Reading Mutations at a Nanobody Interface: Ribonuclease VapC

The target is ribonuclease VapC from Verrucomicrobiae, and the binder is a nanobody; residues are numbered sequentially along each chain.

Target sequence: MPATGNVLLDTTIVIAHFRNDPALDSKLAQAATLYLPWAVLGELYYGAYKSDHRAKTLRQVRIFLNAVVLLTPSEITAELYGQIKSTLAVAGTPIPENDIWIAALAREHRLPLATRDDHFTIVTGLTVLKW

Starting binder sequence: QVQLQESGGGLVQAGGSLRLSCAASGNTDNTISTGWYRQAPGKEREFVASIGLFSKTNYADSVKGRFTISRDNAKNTVYLQMNSLKPEDTAVYYCAVKVIDEENPLRKIIYWGQGTQVTVSS

Predicted structure:
Amino acid sequence: MPATGNVLLDTTIVIAHFRNDPALDSKLAQAATLYLPWAVLGELYYGAYKSDHRAKTLRQVRIFLNAVVLLTPSEITAELYGQIKSTLAVAGTPIPENDIWIAALAREHRLPLATRDDHFTIVTGLTVLKW
Amino acid sequence: QVQLQESGGGLVQAGGSLRLSCAASGNTDNTISTGWYRQAPGKEREFVASIGLFSKTNYADSVKGRFTISRDNAKNTVYLQMNSLKPEDTAVYYCAVKVIDEENPLRKIIYWGQGTQVTVSS
Repeated sequence: MPATGNVLLDTTIVIAHFRNDPALDSKLAQAATLYLPWAVLGELYYGAYKSDHRAKTLRQVRIFLNAVVLLTPSEITAELYGQIKSTLAVAGTPIPENDIWIAALAREHRLPLATRDDHFTIVTGLTVLKW
Repeated sequence: QVQLQESGGGLVQAGGSLRLSCAASGNTDNTISTGWYRQAPGKEREFVASIGLFSKTNYADSVKGRFTISRDNAKNTVYLQMNSLKPEDTAVYYCAVKVIDEENPLRKIIYWGQGTQVTVSS
């Protein structure tokens, strides 16, 4: 299979990868560049510190971080966050806060978002890949 | 500590093929990538190829299309298949493993093998 383009990952994809979900192996290998939102990294570290296997899970996160490009927020990210949150609030369809930050980064960088989370389907201006 | 053992080097005619092997032993749990570098006499060591997470590979432009890196995780061994060899490929080839530093996980350490000579005659 030819390489796909650049892809932004959410937490659901990374957790599935840590659990050895075979559906992800080819998709992760075929992406040209994998991007990780800083908010997702925060959720991964929270999961690691909660885990019965803290040291092992921390190692998994740190190794994984070396396979991805970390995206950190900017002023542009913050403005997009406000626009997305306002639109969702007016529509009466709020989503979790970190999902808004993830969506803002995806729009800012024009990246398709790979996810198993249905919350992103109602955010306009996203390309969502259901992996 | 990681120990690396290269094998498969030798003398070959131009246009020929060789397969290098790099067997890793010791604590490999923190490995990010494994790769090959080469150093010709009088020149600086240069990157040849690497294989990392998700089996993603990278190649130097000078070898792209002729060399293929692969990995057998069960044997902790990385291979470099070198086809269409040229005299310019003559060098000592070094296996290198990049790992996360156990004592400072934000740092990376590179372990090097002893090298294997590849000589391509015209």

Structures and binding outcomes here are all computed, not measured: each verdict on binding is a prediction drawn from a score of the modelled interface.

1. Is the D29E+P105L mutant, changed in CDR1 and CDR3, predicted to bind the target more weakly than the working design (here, the starting binder), or more strongly? Probably neither; the two are predicted to be roughly equal. Asp29 sits only at the edge of the target's Arg59 and Ile63, and Glu29 does the same. Pro105 rests against the target's Arg62, while Leu105 also reaches Leu58 and Arg59. Leu106 of the binder gains contact with Arg62, but Lys56 loses its packing on Ala29 and Ile100 its packing on Arg62. These gains and losses may cancel out. The working design stays as it is.

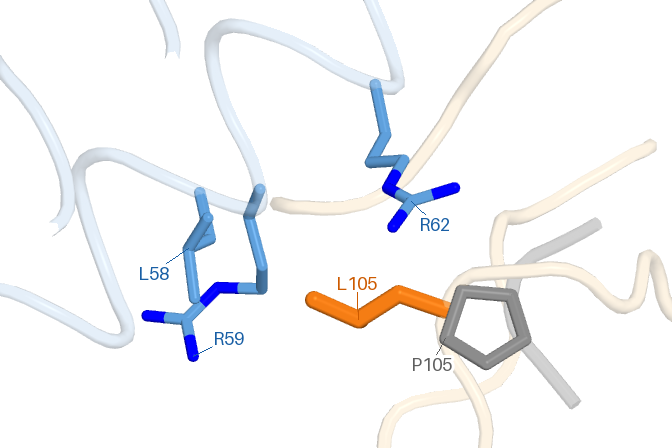
Close-up of P105L near the target's Leu58, Arg59 and Arg62, with the old side chain in gray, the new one in orange and the target's residues in blue. The close-ups each come from a single predicted structure, whose polar contacts are dashed; the text follows the consensus of the predictions, so the two can differ.

2. What is the expected binding outcome of K56R, in CDR2? Probably unchanged binding. The Lys56 side chain hydrogen-bonds to the target's backbone at Leu28, Ala29 and Ala31, where a helix runs into a loop, and it packs on Ala29. Arg56 bonds to the backbone of Leu28, Ala31 and Ala32 instead. Both side chains are long and positively charged, which probably explains why one can stand in for the other. The mutation is not carried forward.

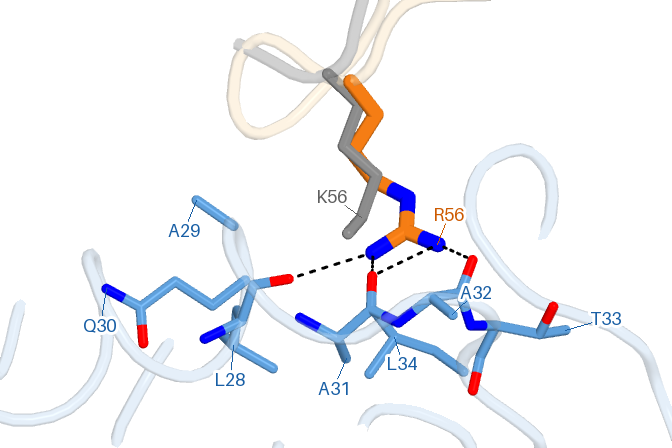
Close-up of K56R near the target's Leu28, Ala29, Gln30, Ala31, Ala32, Thr33 and Leu34.

3. Can I order N30D+P105V, in CDR1 and CDR3, without worrying about losing binding? No, predicted binding drops. Asn30 lies at the fringe of the target's Arg59 and Ile63, and Pro105 packs on Arg62. In the mutant, the model cannot place either new residue reliably. Charge alone does not explain the loss, since a negative Asp near Arg59 might be expected to help. The two mutations come together, so neither can be blamed by itself, and the working design is kept.

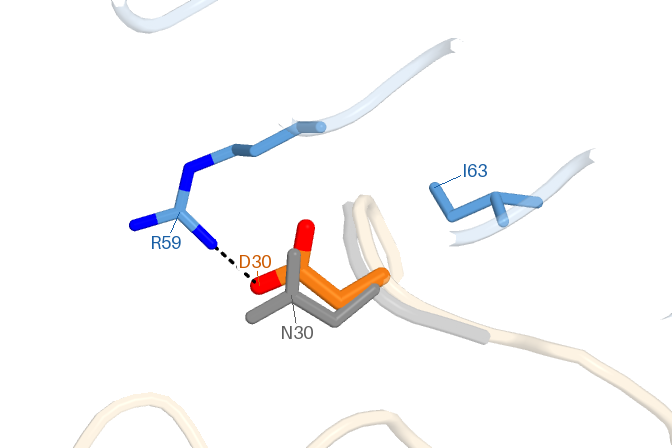
Close-up of N30D near the target's Arg59 and Ile63.

4. Tell me whether F54S+P105Q, in CDR2 and CDR3, affects how the binder binds the target. It seems to: predicted binding weakens severely. Phe54 is nestled among the target's His17, Leu28, Ala29, Leu34, Phe64 and Ala67, while Pro105 packs on Arg62. Neither Ser54 nor Gln105 has a dependable position in the model. A likely factor is that Ser is small and polar, a poor replacement for a large aromatic ring in mostly greasy surroundings, though the share due to P105Q is unknown. The working design remains the starting binder.

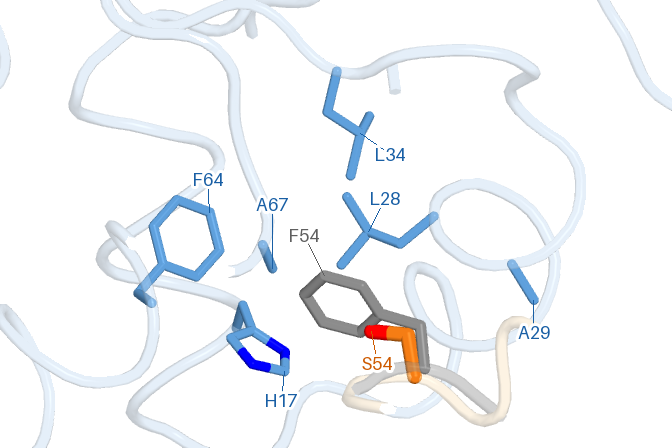
Close-up of F54S, with the mutant laid onto the earlier design's pose, near the target's His17, Leu28, Ala29, Leu34, Phe64 and Ala67.

5. Is the N58E+V99A mutant, changed in CDR2 and CDR3, predicted to bind more weakly than the working design, or more strongly? Stronger binding is the prediction. Neither Asn58 nor Val99 makes a lasting contact with the target, and the same is true of Glu58 and Ala99. The contacts therefore offer no explanation for the gain, and nothing here separates one mutation from the other. Both are carried forward, so the working design now has Glu58 and Ala99.

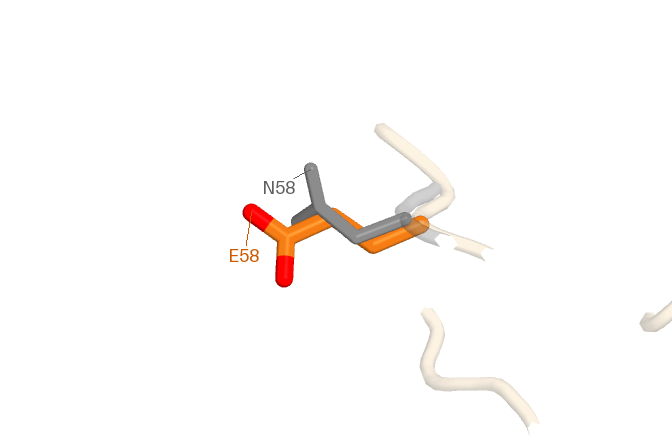
Close-up of N58E, with no target residue close enough to be drawn.

6. What is the expected binding outcome of K56R, now made in the updated working design? Probably unchanged binding. Lys56 again hydrogen-bonds to the backbone of the target's Leu28, Ala29 and Ala31 and packs on Ala29. Arg56 again bonds to the backbone of Leu28, Ala31 and Ala32. The similarity in charge and reach probably matters here as before. Lys56 stays in the working design.

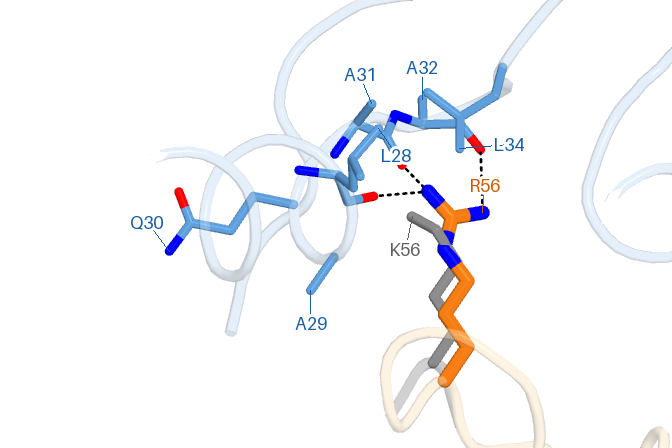
Close-up of K56R near the target's Leu28, Ala29, Gln30, Ala31, Ala32 and Leu34.

7. Can I order L53R+F54L, two neighbouring mutations in CDR2, without worrying about losing binding? No, predicted binding drops, and by a large margin. Leu53 packs on the target's Ile63, Phe64 and Ala67; Phe54 covers His17, Leu28, Ala29, Leu34, Phe64 and Ala67. The model finds no trustworthy placement for Arg53 or Leu54. Putting a charged Arg where a greasy Leu met greasy residues is a plausible cause, but the loss of the Phe54 ring may matter too. Neither mutation is kept.

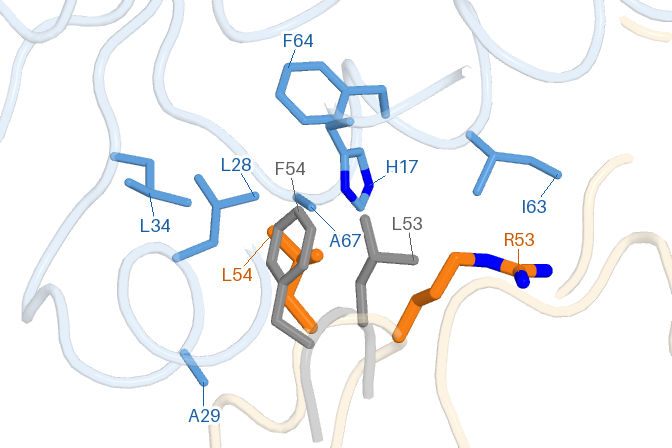
Close-up of L53R+F54L near the target's His17, Leu28, Ala29, Leu34, Ile63, Phe64 and Ala67.

8. Tell me whether D29G+I100V, in CDR1 and CDR3, affects how the binder binds the target. It seems to: predicted binding weakens. Asp29 packs on the target's Arg59, but Gly29 only grazes Arg59 and Ile63. Ile100 packs on Arg62 and Ile63, while Val100 keeps only Ile63. Both replacements are smaller, and the lost contact fits the weaker prediction, though the pair cannot be split here. The working design is unchanged.

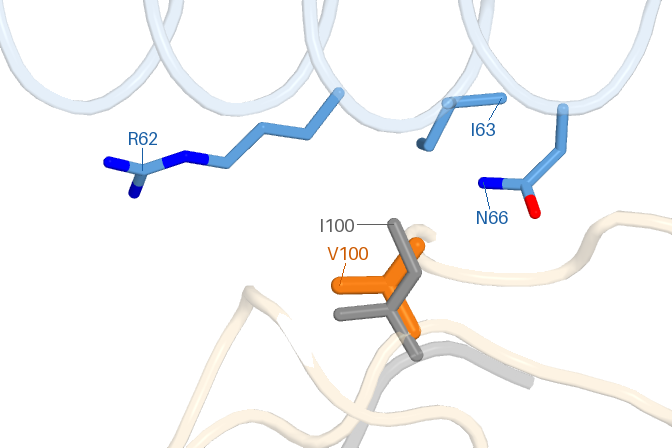
Close-up of I100V near the target's Arg62, Ile63 and Asn66.

9. Is the F54A+I100L mutant, changed in CDR2 and CDR3, predicted to bind more weakly than the working design, or more strongly? Stronger binding is the prediction. Phe54 touches His17, Leu28, Ala29, Leu34, Phe64 and Ala67 of the target, and Ala54 keeps only Leu28. Leu100 packs on Arg62 and Ile63 just as Ile100 does, and Leu53 gains contact with His17. On balance contact is lost, so the contacts do not account for the improvement, nor do they show which mutation brings it. Both join the working design.

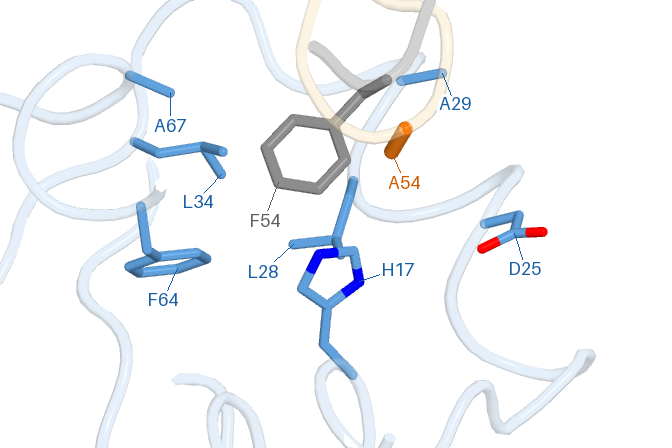
Close-up of F54A near the target's His17, Asp25, Leu28, Ala29, Leu34, Phe64 and Ala67.

10. What is the expected binding outcome of N30W+K56L, in CDR1 and CDR2? Probably much diminished binding. Asn30 sits at the margin of the target's Arg59 and Ile63. Lys56 packs on Ala29, and its side chain hydrogen-bonds to the backbone of Ala31. Trp30 and Leu56 both lack a reliable place in the model. Leu has no polar group in its side chain to replace that hydrogen bond, which may be part of the trouble, but the bulky Trp could also contribute. Neither mutation is adopted.

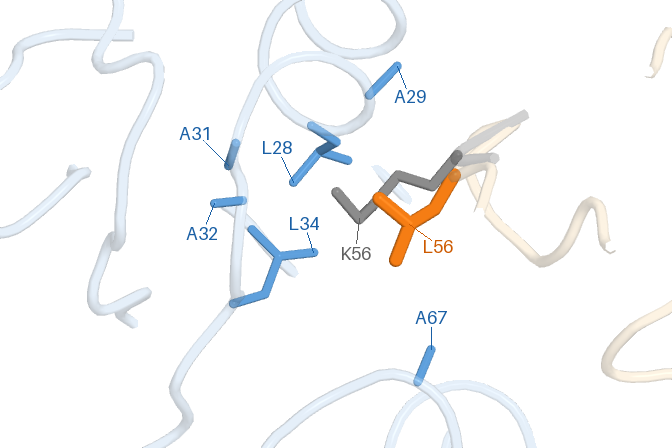
Close-up of K56L, with the mutant laid onto the earlier design's pose, near the target's Leu28, Ala29, Ala31, Ala32, Leu34 and Ala67.

11. Can I order L53P+K108L, in CDR2 and CDR3, without worrying about losing binding? No, predicted binding drops a long way. Leu53 packs on the target's His17, Phe64 and Ala67, and Lys108 hydrogen-bonds to Asn66. Neither Pro53 nor Leu108 can be positioned with confidence. Leu108 cannot make a side-chain hydrogen bond to Asn66, a likely cost, though the contribution of Pro53 cannot be told apart from it. Leu53 and Lys108 stay.

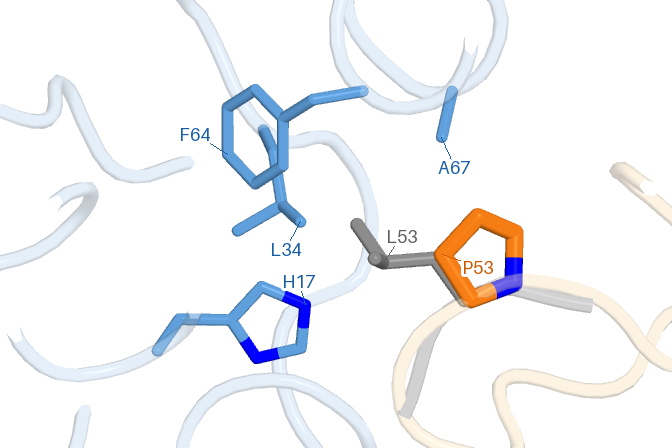
Close-up of L53P, with the mutant laid onto the earlier design's pose, near the target's His17, Leu34, Phe64 and Ala67.

12. Tell me whether D29E+A54P, in CDR1 and CDR2, affects how the binder binds the target. It seems to: predicted binding weakens drastically. Asp29 packs on the target's Arg59, and Ala54 on Leu28. The model gives no clear position for Glu29 or Pro54. Glu keeps the negative charge of Asp, so the rigid Pro is the likelier source of harm, although this mutant alone cannot settle it. The working design keeps Asp29 and Ala54.

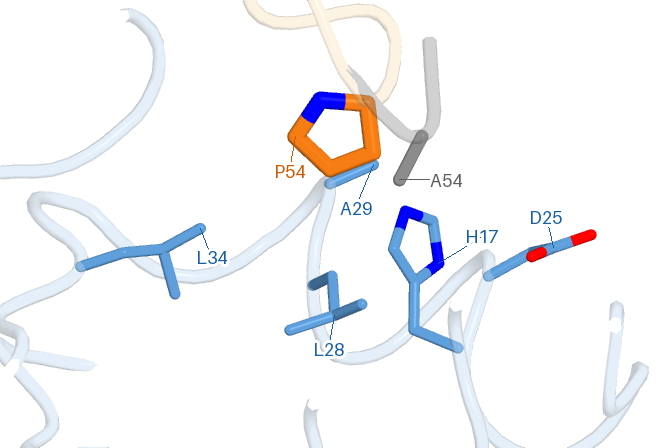
Close-up of A54P near the target's His17, Asp25, Leu28, Ala29 and Leu34.

13. Is the L53I mutant, with its single change in CDR2, predicted to bind more weakly than the working design, or more strongly? Stronger binding is the prediction. Leu53 packs on the target's His17, Phe64 and Ala67; Ile53 holds on to Phe64 and Ala67 but gives up His17. Ile is as greasy as Leu and so still suits these two neighbours, but the contacts do not show why it should do better. Since the mutation stands alone, the predicted gain belongs to it. Ile53 enters the working design.

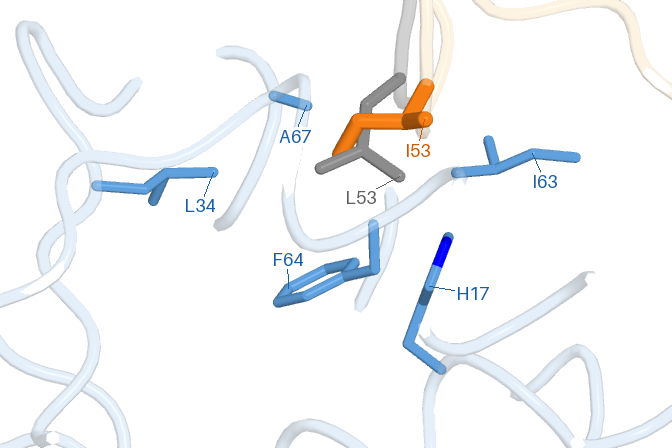
Close-up of L53I near the target's His17, Leu34, Ile63, Phe64 and Ala67.

14. What is the expected binding outcome of L100W+P105E, both in CDR3? Probably greatly diminished binding. Leu100 packs on the target's Arg62 and Ile63, and Pro105 also packs on Arg62. In the mutant, the modelled positions of Trp100 and Glu105 are too uncertain to trust. Trp is much larger than Leu and may not fit in its place, whereas a negative Glu near Arg62 might have been expected to help. The effects remain entangled, and both mutations are dropped.

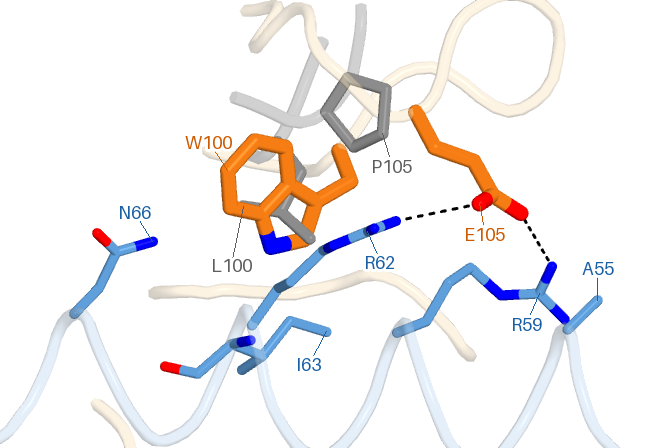
Close-up of L100W+P105E near the target's Ala55, Arg59, Arg62, Ile63 and Asn66.

15. Can I order L100V, a single change in CDR3, without worrying about losing binding? No, predicted binding drops. Val100 still packs on the target's Arg62 and Ile63, as Leu100 does. Elsewhere, Lys108 gains packing on Asn66, but the backbone of Asp29 loses a hydrogen bond to Arg59. Val's smaller side chain probably fills this spot less well, and the lost hydrogen bond may add to the cost. Leu100 remains in the working design.

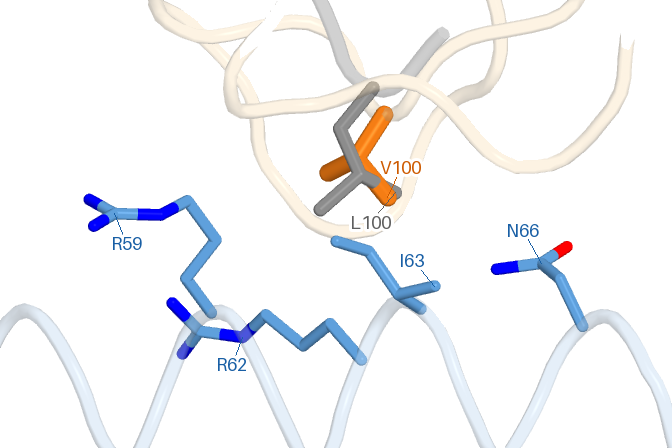
Close-up of L100V near the target's Arg59, Arg62, Ile63 and Asn66.

16. Tell me whether K56R+L106R, in CDR2 and CDR3, affects how the binder binds the target. It seems to: predicted binding improves. Lys56 hydrogen-bonds to the backbone of the target's Leu28, Ala29 and Ala31 and packs on Ala29. Arg56 bonds to the backbone of Leu28, Ala31 and Ala32, and packs on Leu28, Ala29 and Leu34. Leu106 has no lasting contact, while Arg106 comes near Arg62, a like charge that should not help by itself. The wider packing of Arg56 may contribute, but K56R made no predicted difference in earlier backgrounds, so the credit stays open. Both mutations are carried forward.

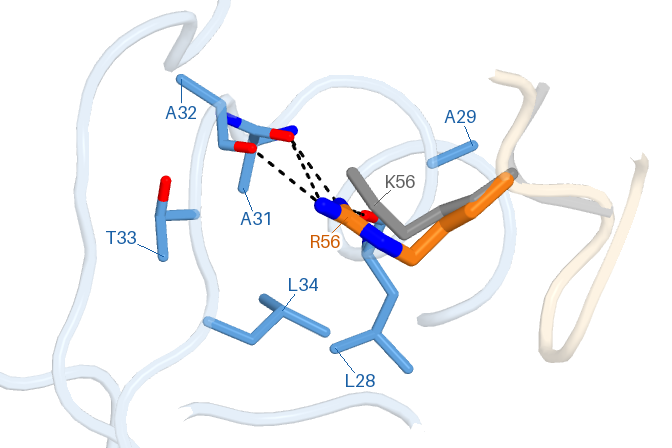
Close-up of K56R near the target's Leu28, Ala29, Ala31, Ala32, Thr33 and Leu34.

17. Is the D29E mutant, with its single change in CDR1, predicted to bind more weakly than the working design, or more strongly? Probably neither; roughly equal binding is predicted. Asp29 packs on the target's Arg59, and Glu29 does so too while adding a salt bridge. Meanwhile Ile32 of the binder loses its packing on Ile63, which may offset that gain. Asp29 stays.

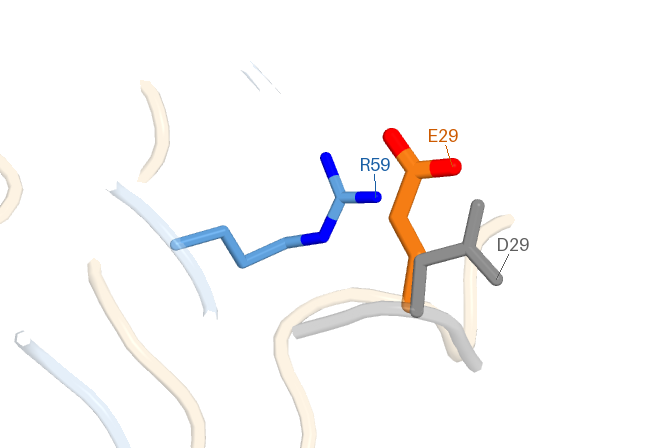
Close-up of D29E near the target's Arg59.

The best design overall is therefore the working design with Arg56 and Arg106. It differs from the starting binder by L53I, F54A, K56R, N58E, V99A, I100L and L106R, and its predicted binding is far stronger, through an interface modelled with confidence.

Best binder sequence: QVQLQESGGGLVQAGGSLRLSCAASGNTDNTISTGWYRQAPGKEREFVASIGIASRTEYADSVKGRFTISRDNAKNTVYLQMNSLKPEDTAVYYCAVKALDEENPRRKIIYWGQGTQVTVSS

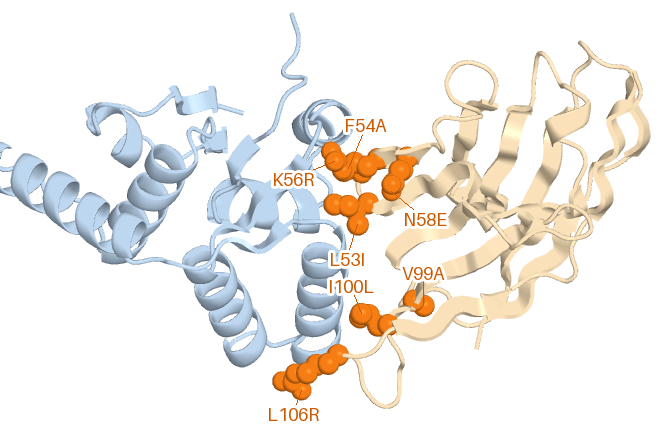
The whole final complex, with the target in pale blue, the binder in pale orange and the side chains that differ from the start shown as orange spheres.

What does this target want from a binder? The predictions favor a greasy centre with polar and charged contacts around it. At position 53, beside the target's Phe64 and Ala67, they favor Ile over Leu; Arg and Pro appear only in mutants that fall far behind. At 54, near Leu28, Ala sits in the best design, but it arrived with I100L and cannot claim that gain alone. Ser, Leu and Pro at 54 all belong to heavily weakened pairs. At 100, against Arg62 and Ile63, Leu is favored over the smaller Val, and the one mutant with bulky Trp does badly.

Position 56 calls for a long, positively charged side chain that can hydrogen-bond to the backbone around Leu28 to Ala32. Lys and Arg are close to interchangeable there, while Leu occurs only in a badly weakened pair. At 108, Lys bonds to Asn66 and is worth keeping, since its one replacement, Leu, comes in another such pair. At 29, facing Arg59, Asp and Glu look equivalent, and losing the charge to Gly accompanies a weaker prediction.

Pro105, on Arg62, is a sensible default: Leu is tolerated alongside D29E, but Val, Gln and Glu appear only in weakened pairs. Asn30 is also best left alone, with the same caution about paired mutations. Ile32, which packs on Ile63 and Asn66, was never varied. The predicted gains that came with N58E, V99A and L106R have no clear explanation in the contacts, so they are better treated as leads to test one at a time than as rules.